# Side-chain changes in a nanobody against an archaeal plasmid stabilization protein

A phenylalanine on a strand of the target, flanked by aromatic and charged residues from neighbouring helices, lies at the heart of the site studied here. The target is a plasmid stabilization system protein, or possibly one domain of it, from an unclassified Candidatus Bathyarchaeota, and the binder is a nanobody. All structures and outcomes below are computed predictions that no experiment has verified.

Target sequence: MGSKLASFWTAKFTGTFKRGYKRLSGGVRRRVETAIEMLLSSKDPRKEGHRLHGPWEGCYSYEIGLKHRLIYKVEFERKEIEFLAVGTHKIY

Starting nanobody: QVQLVESGGGLVQTGDSLRLSCAASGRTLSNRWMGWFRQAPGKERELVAAISGNSRLTYYADFAKGRFTISRDNAKNMLYLRMSSLKPEDTAVYYCAALRLLSVYGIGKDDIYWGQGTQVTVSS

Backbone model:
Amino acid sequence: MGSKLASFWTAKFTGTFKRGYKRLSGGVRRRVETAIEMLLSSKDPRKEGHRLHGPWEGCYSYEIGLKHRLIYKVEFERKEIEFLAVGTHKIY
Amino acid sequence: QVQLVESGGGLVQTGDSLRLSCAASGRTLSNRWMGWFRQAPGKERELVAAISGNSRLTYYADFAKGRFTISRDNAKNMLYLRMSSLKPEDTAVYYCAALRLLSVYGIGKDDIYWGQGTQVTVSS
């Protein structure tokens, strides 16, 4: 396991996220990276996105441009953000 | 066009401290992640530490935590690694790199720009 960030949140990435990320265009990848950096620097990452319900209860969605979504979960006990998926709205 | 030039390496004794510097030339990298990697003989190059463009986020490999400190000075286009409590296993060529956030986490290896490296040798 890699080391944790010292100041705010540390990141974890699922296999589903990694597969979705690799399908993205370079431009969308850069936007996703900017969003992740902003979330890791945020005092409260939950406020940056929309809370999800049902099968995704406890998770949040951050909009990437018009068509893409970044799905993440905030683990306060370990001070971590887990990035679960990224892609078009079909990833729900 | 970007050049990354490391300096500050050398031969030191176990327990010593050493500060590595990396000068970037050709263009400003103030909004890029920067990092230090190292490569010992017969081993793969491994990430030591990384820092975001605005210095708000840092990453340290487990072996570096508590002993190494990464920092940057965007006005001078400089990256630094302060190493303390050096051990023989820290002996390696240390490389400065400009990289992307997800490369820090092993996701995507594109767009990494490397320096030429500086040798650090820690004797017992």

Residues are numbered sequentially along each chain, without an antibody numbering scheme. At the start, CDR3 supplies most of the interface. Its Leu101, Leu102, Tyr105 and Ile107 cover a largely hydrophobic patch around the target's Phe13, while its Arg100 forms a salt bridge with the target's Glu33. Trp33 of CDR1 donates a hydrogen bond to the target's Glu37, and Leu57 of CDR2 rests against the target's Phe8, Glu37 and Leu40. Each mutant is compared with the parent sequence, meaning the best design up to that point.

## R56L/D110F

The binder's Arg56, in CDR2, grazes the target's Phe8 and Ser41, and Asp110, in CDR3, has no lasting contact. Replacing both with hydrophobic residues is predicted to be deleterious. Leu56 only brushes the target's Ala6, and Phe110 finds no partner. Exposing nonpolar side chains without burying them may be the cost, though neither change is tested alone.

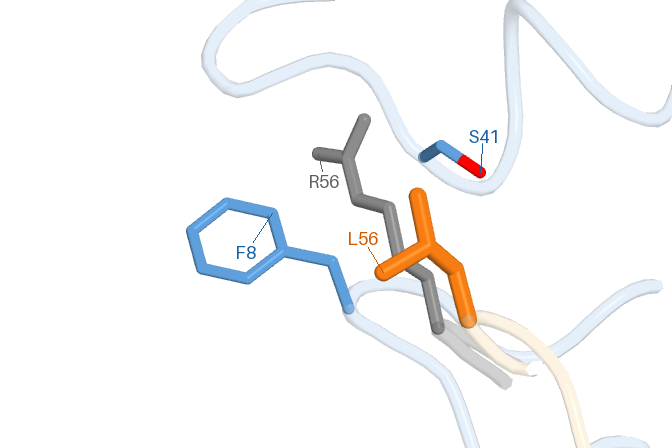
R56L beside target Phe8 and Ser41, with the old side chain in gray, the new one in orange and target residues in blue. Each close-up shows one of several predicted models, with close polar atoms joined by dashes; the text counts only contacts that most of the models share.

## R56H/L102F

Arg56 now becomes histidine, together with a change at Leu102, which sits among the target's Phe13, Phe17, Tyr21, Glu33 and Ile36. This mutant is a poorer predicted binder. His56 stays peripheral, while Phe102 keeps the leucine's partners and also reaches Val32. The nanobody shifts on the target, gaining a salt bridge from its Asp110 to Arg29 but losing the contact of its Leu101 with Glu37. The rigid ring may fit only by displacing the binder.

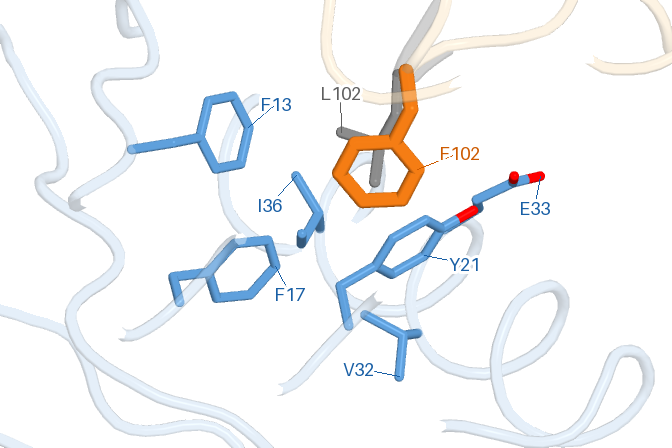
L102F among target Phe13, Phe17, Tyr21, Val32, Glu33 and Ile36.

## S52R

Ser52 of CDR2 makes only glancing contact with the target's Glu37. Arginine here is predicted to be strongly deleterious. It does lie against Glu37 and form a salt bridge with it, so the contacts do not explain the result. One possibility is that a long side chain crowds a glutamate already engaged by the binder's Trp33.

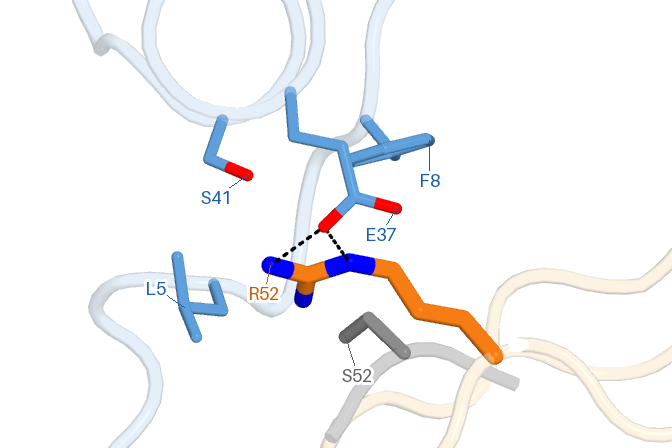
S52R with target Leu5, Phe8, Glu37 and Ser41.

## L102M/S103A

Leu102, in the aromatic patch, becomes methionine, and its neighbour Ser103, which has no stable contact, becomes alanine. The result is a better predicted binder and becomes the parent sequence. Met102 touches the target's Phe13, Tyr21 and Glu33, while Ala103 stays clear. The binder's Trp33 settles against Glu37 as Leu101 leaves it. A flexible methionine may suit the patch, but the gain could equally come from alanine's effect on the loop.

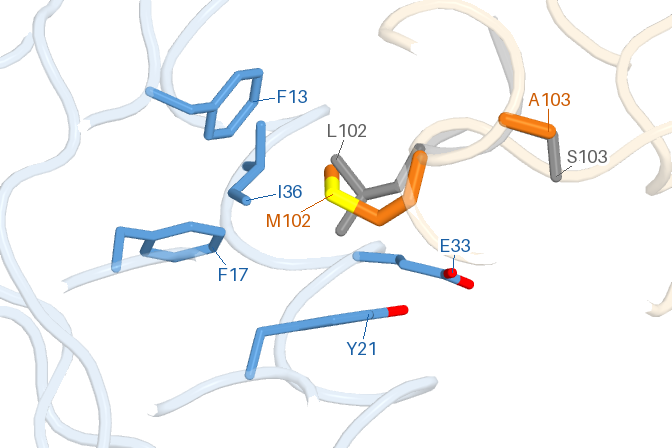
L102M/S103A with target Phe13, Phe17, Tyr21, Glu33 and Ile36.

## G108V

Gly108 of CDR3 makes no persistent contact with the target. Changing it to valine is predicted to be beneficial, and the change is carried forward. Val108 takes over the target's Tyr21 from the binder's Ile107, and the backbone of Met102 gains a hydrogen bond to Glu33. Valine probably helps by covering the ring with nonpolar surface, and may also stiffen the loop.

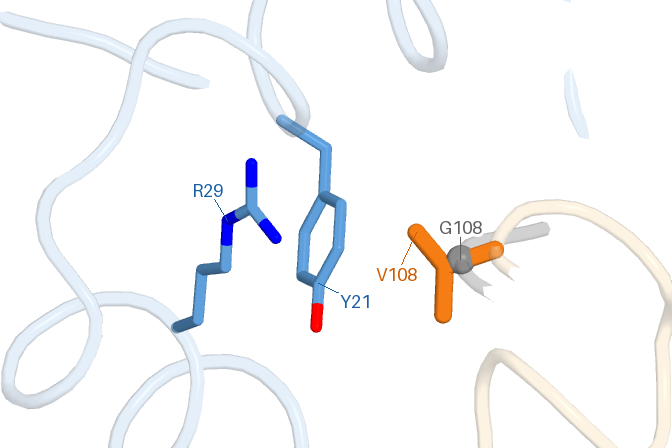
G108V near target Tyr21 and Arg29.

## S55G

Ser55 of CDR2 just brushes the target's Leu5. Its replacement by glycine is predicted to be neutral, and the parent sequence stands. Gly55 has no regular contact, suggesting that the serine contributes little.

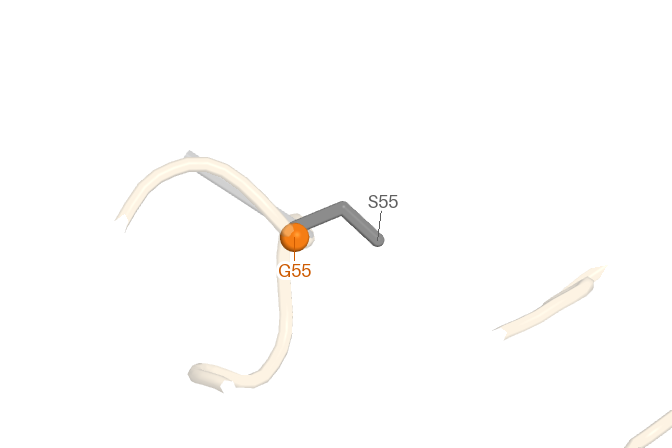
S55G, with no target residue close enough to be drawn.

## L101Q

The binder's Leu101 lies against the target's Glu33 and Ile36. With glutamine in its place, the mutant is a poorer predicted binder. Gln101 retains Glu33 but not Ile36, and packing is lost elsewhere: binder Trp33 from Glu37, Arg100 from Glu33, and Met102 from Phe17. A polar amide seems to support the surrounding interface less well than an aliphatic side chain.

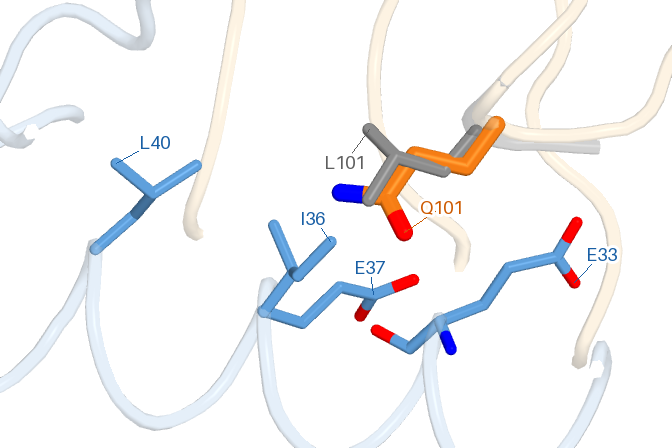
L101Q with target Glu33, Ile36, Glu37 and Leu40.

## T58Y/Y105V

Thr58 of CDR2 skims the target's Phe8, while Tyr105 of CDR3 covers Ala11 and Phe13. Together the changes are predicted to be neutral, and neither is kept. Tyr58 meets the target's Ala6, with a hydrogen bond between their backbones, and Val105 touches Leu5 and Phe13. Both positions may be tolerant, or a gain at one may offset a loss at the other.

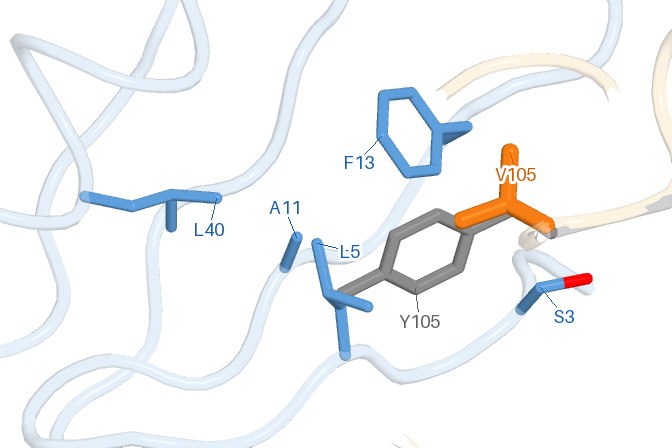
Y105V with target Ser3, Leu5, Ala11, Phe13 and Leu40.

## L101F/Y105I

This mutant alters both Leu101, next to the target's Glu33 and Ile36, and Tyr105, over Ala11 and Phe13. It is a much poorer predicted binder. Phe101 leaves Glu33 and touches Phe13, Ile36 and Leu40, while Ile105 holds only Phe13. The binder's Met102 and Ile107 pick up Ile36 and Phe17 respectively, but Met102 loses its backbone hydrogen bond. The ring at 101 may distort the loop, although the change at 105 could share the blame.

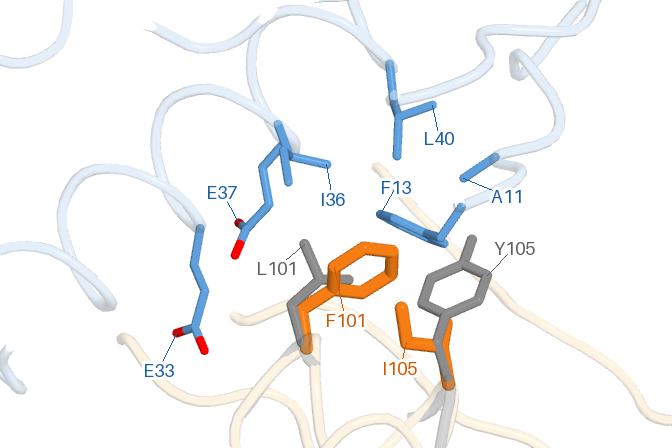
L101F/Y105I with target Ala11, Phe13, Glu33, Ile36, Glu37 and Leu40.

## G53S

Gly53 of CDR2 has no consistent partner on the target. Serine is predicted to be neutral here and is not adopted. It too stays out of contact. Elsewhere the binder's Leu57 reaches Ser41 and Arg100 loses its salt bridge with Glu33, apparently with little net effect.

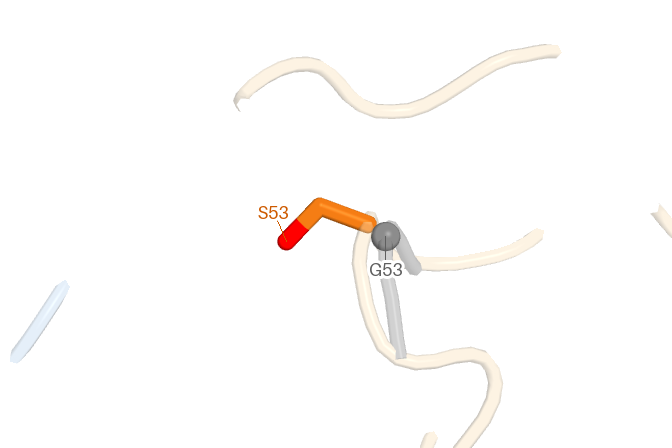
G53S, with no target residue near enough to show.

## I107R

The binder's Ile107 rests on the target's Phe13 and Lys18. Arginine at this position gives a poorer predicted binder. Arg107 makes no lasting contact, and the interface rearranges: the binder's Leu101 moves from Glu33 to Phe13 and Glu37, Tyr105 reaches Leu40, Trp33 loses its packing on Glu37, and the Arg100 salt bridge breaks. A positive charge is probably ill suited to a hydrophobic spot bordered by the target's Lys18 and Lys22.

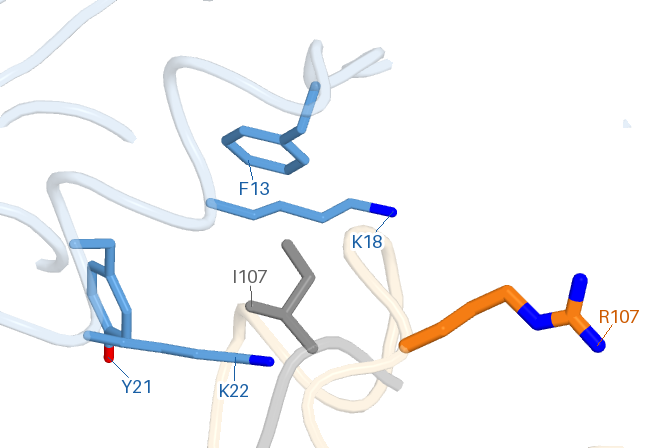
I107R with target Phe13, Lys18, Tyr21 and Lys22.

## T58A

Thr58, in light contact with the target's Phe8, is shortened to alanine. The change is predicted to be neutral, leaving the parent sequence in place. Ala58 merely grazes Leu5, so this side chain appears to matter little.

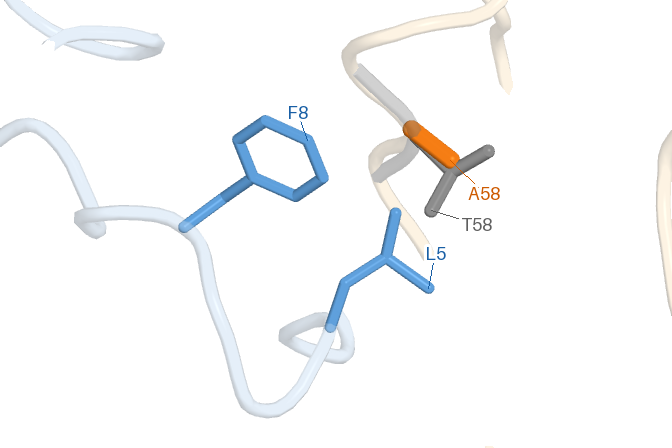
T58A near target Leu5 and Phe8.

## L101Y

Leu101, against the target's Glu33 and Ile36, is changed alone to tyrosine. This is predicted to be strongly deleterious. The nanobody can no longer be placed reliably on the target, so no new contacts can be described. As with the mutant carrying Phe101, an aromatic ring may be too bulky for the space.

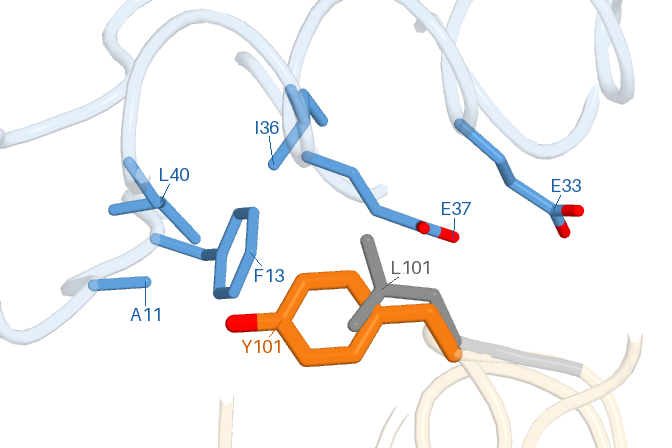
L101Y with target Ala11, Phe13, Glu33, Ile36, Glu37 and Leu40.

## D110E

In the current parent sequence, Asp110 lies just within reach of the target's Arg29. Lengthening it to glutamate is predicted to be neutral, so aspartate stays. Glu110 forms a salt bridge with Arg29, but an ion pair at the rim probably gains little over interaction with water.

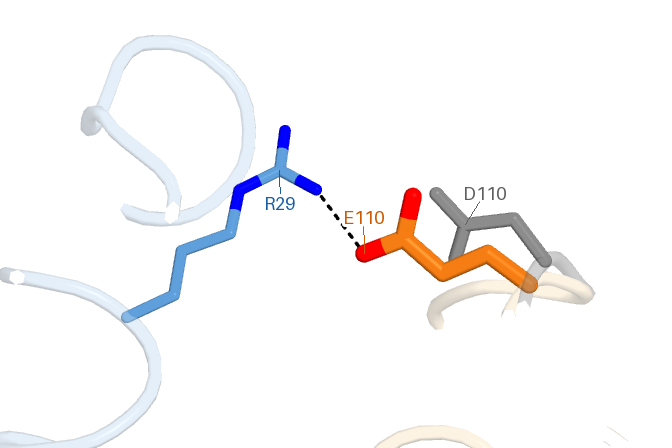
D110E beside target Arg29.

## R56K/L57R

Arg56 lightly touches the target's Leu5, Ala6, Phe8 and Ser41, while Leu57 sits firmly against Phe8, Glu37 and Leu40. The double mutant is a far poorer predicted binder. Lys56 lies on Phe8, and Arg57 keeps Phe8 and Leu40 but loses Glu37, which the binder's Leu101 picks up. Placing a charge against hydrophobic residues at 57 is the likelier cause, since the change at 56 is conservative, but the two are not separated.

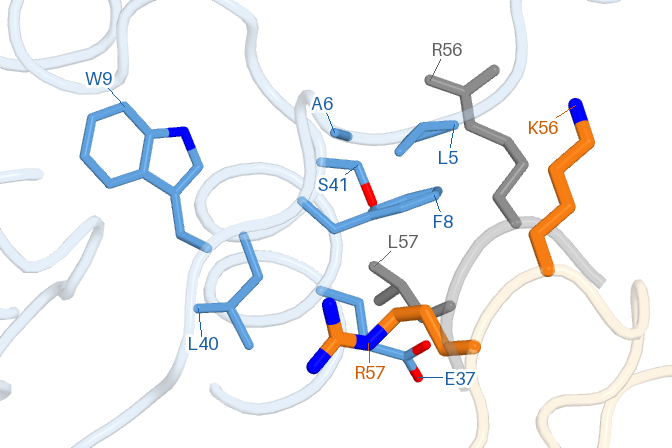
R56K/L57R with target Leu5, Ala6, Phe8, Trp9, Glu37, Leu40 and Ser41.

## L101I

Leu101, in contact with the target's Glu33 and Ile36, is exchanged for its isomer. Isoleucine is predicted to be beneficial, and this mutant becomes the parent sequence. Ile101 touches only Glu33, while the binder's Met102 takes up Ile36 and gives up Glu33, including the backbone hydrogen bond. These contacts alone do not explain the gain. Branching near the backbone may shape the loop favorably while keeping the position compact and nonpolar.

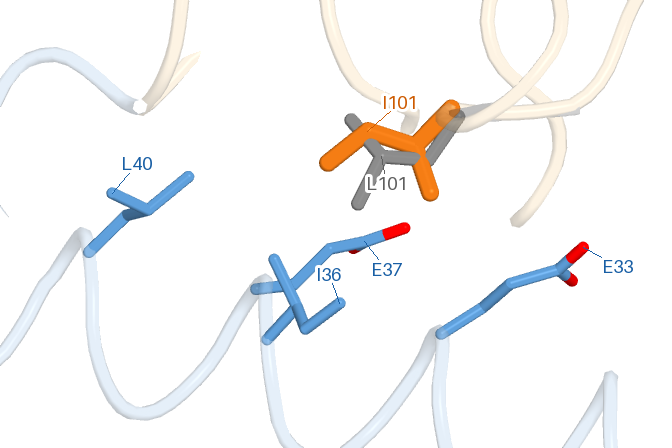
L101I with target Glu33, Ile36, Glu37 and Leu40.

## I107W

Ile107 now lies against the target's Phe13, Phe17 and Lys18. The tryptophan mutant is a poorer predicted binder. Trp107 keeps these partners and extends to Tyr21 and Lys22, and the binder's Leu57 reaches Ser41. However, Met102 loses Phe17 and Val108 loses Tyr21, so the large ring seems to win its contacts at its neighbours' expense.

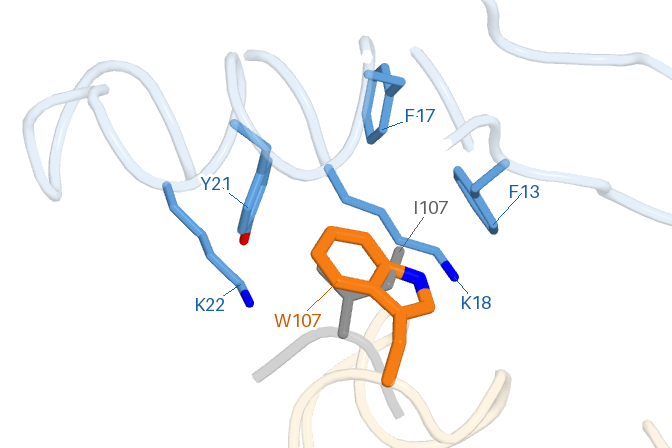
I107W with target Phe13, Phe17, Lys18, Tyr21 and Lys22.

## I101H/M102W

Ile101 touches the target's Glu33, and Met102 sits among Phe13, Phe17, Tyr21 and Ile36. Giving both positions aromatic rings is predicted to be highly deleterious. No dependable arrangement of the complex emerges. Either change could be responsible, as earlier mutants with a ring at either position also fare worse than their parent sequences.

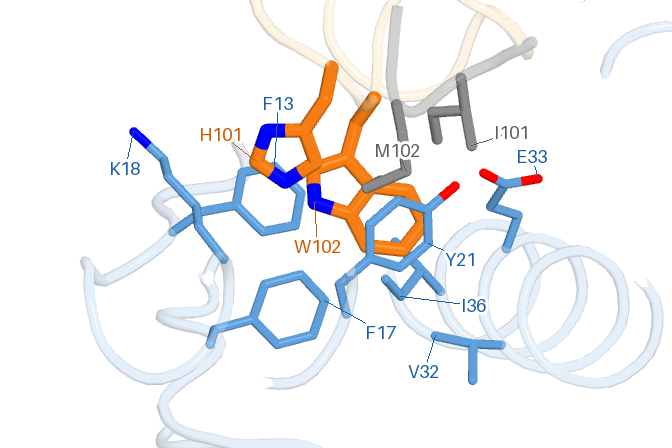
I101H/M102W with target Phe13, Phe17, Lys18, Tyr21, Val32, Glu33 and Ile36.

## The best design and what the target favors

The best design carries L101I/L102M/S103A/G108V, all in CDR3. It is a far better predicted binder than the starting nanobody, and its interface is modelled with confidence.

Final nanobody: QVQLVESGGGLVQTGDSLRLSCAASGRTLSNRWMGWFRQAPGKERELVAAISGNSRLTYYADFAKGRFTISRDNAKNMLYLRMSSLKPEDTAVYYCAALRIMAVYGIVKDDIYWGQGTQVTVSS

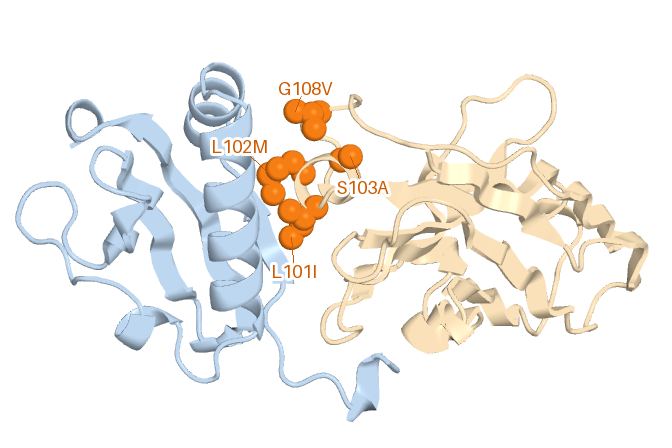
The final complex, with the target in pale blue, the binder in pale orange and the side chains that differ from the start as orange spheres.

The predictions favor a CDR3 that covers the target's Phe13, Phe17, Tyr21 and Ile36 with nonpolar side chains of moderate size. On the binder, this means isoleucine at 101 and 107, methionine at 102 (tested with alanine at 103), and valine at 108 against Tyr21. Tyr105 covers the target's Ala11 and Phe13, although valine is tolerated there alongside Tyr58.

Around this core, the favored design keeps Leu57 against the target's Phe8 and Leu40, Trp33 hydrogen-bonded to Glu37, and Arg100 and Asp110 paired with Glu33 and Arg29 respectively. Binder positions 53, 55 and 58 accept the changes tried, and either acidic residue serves at 110.

The predictions disfavor aromatic rings at 101, 102 and 107, glutamine at 101, and arginine at 52, 107 and probably 57. An added salt bridge or a broader contact is not enough on this surface, where side chains appear to do best when they fit without displacing their neighbours.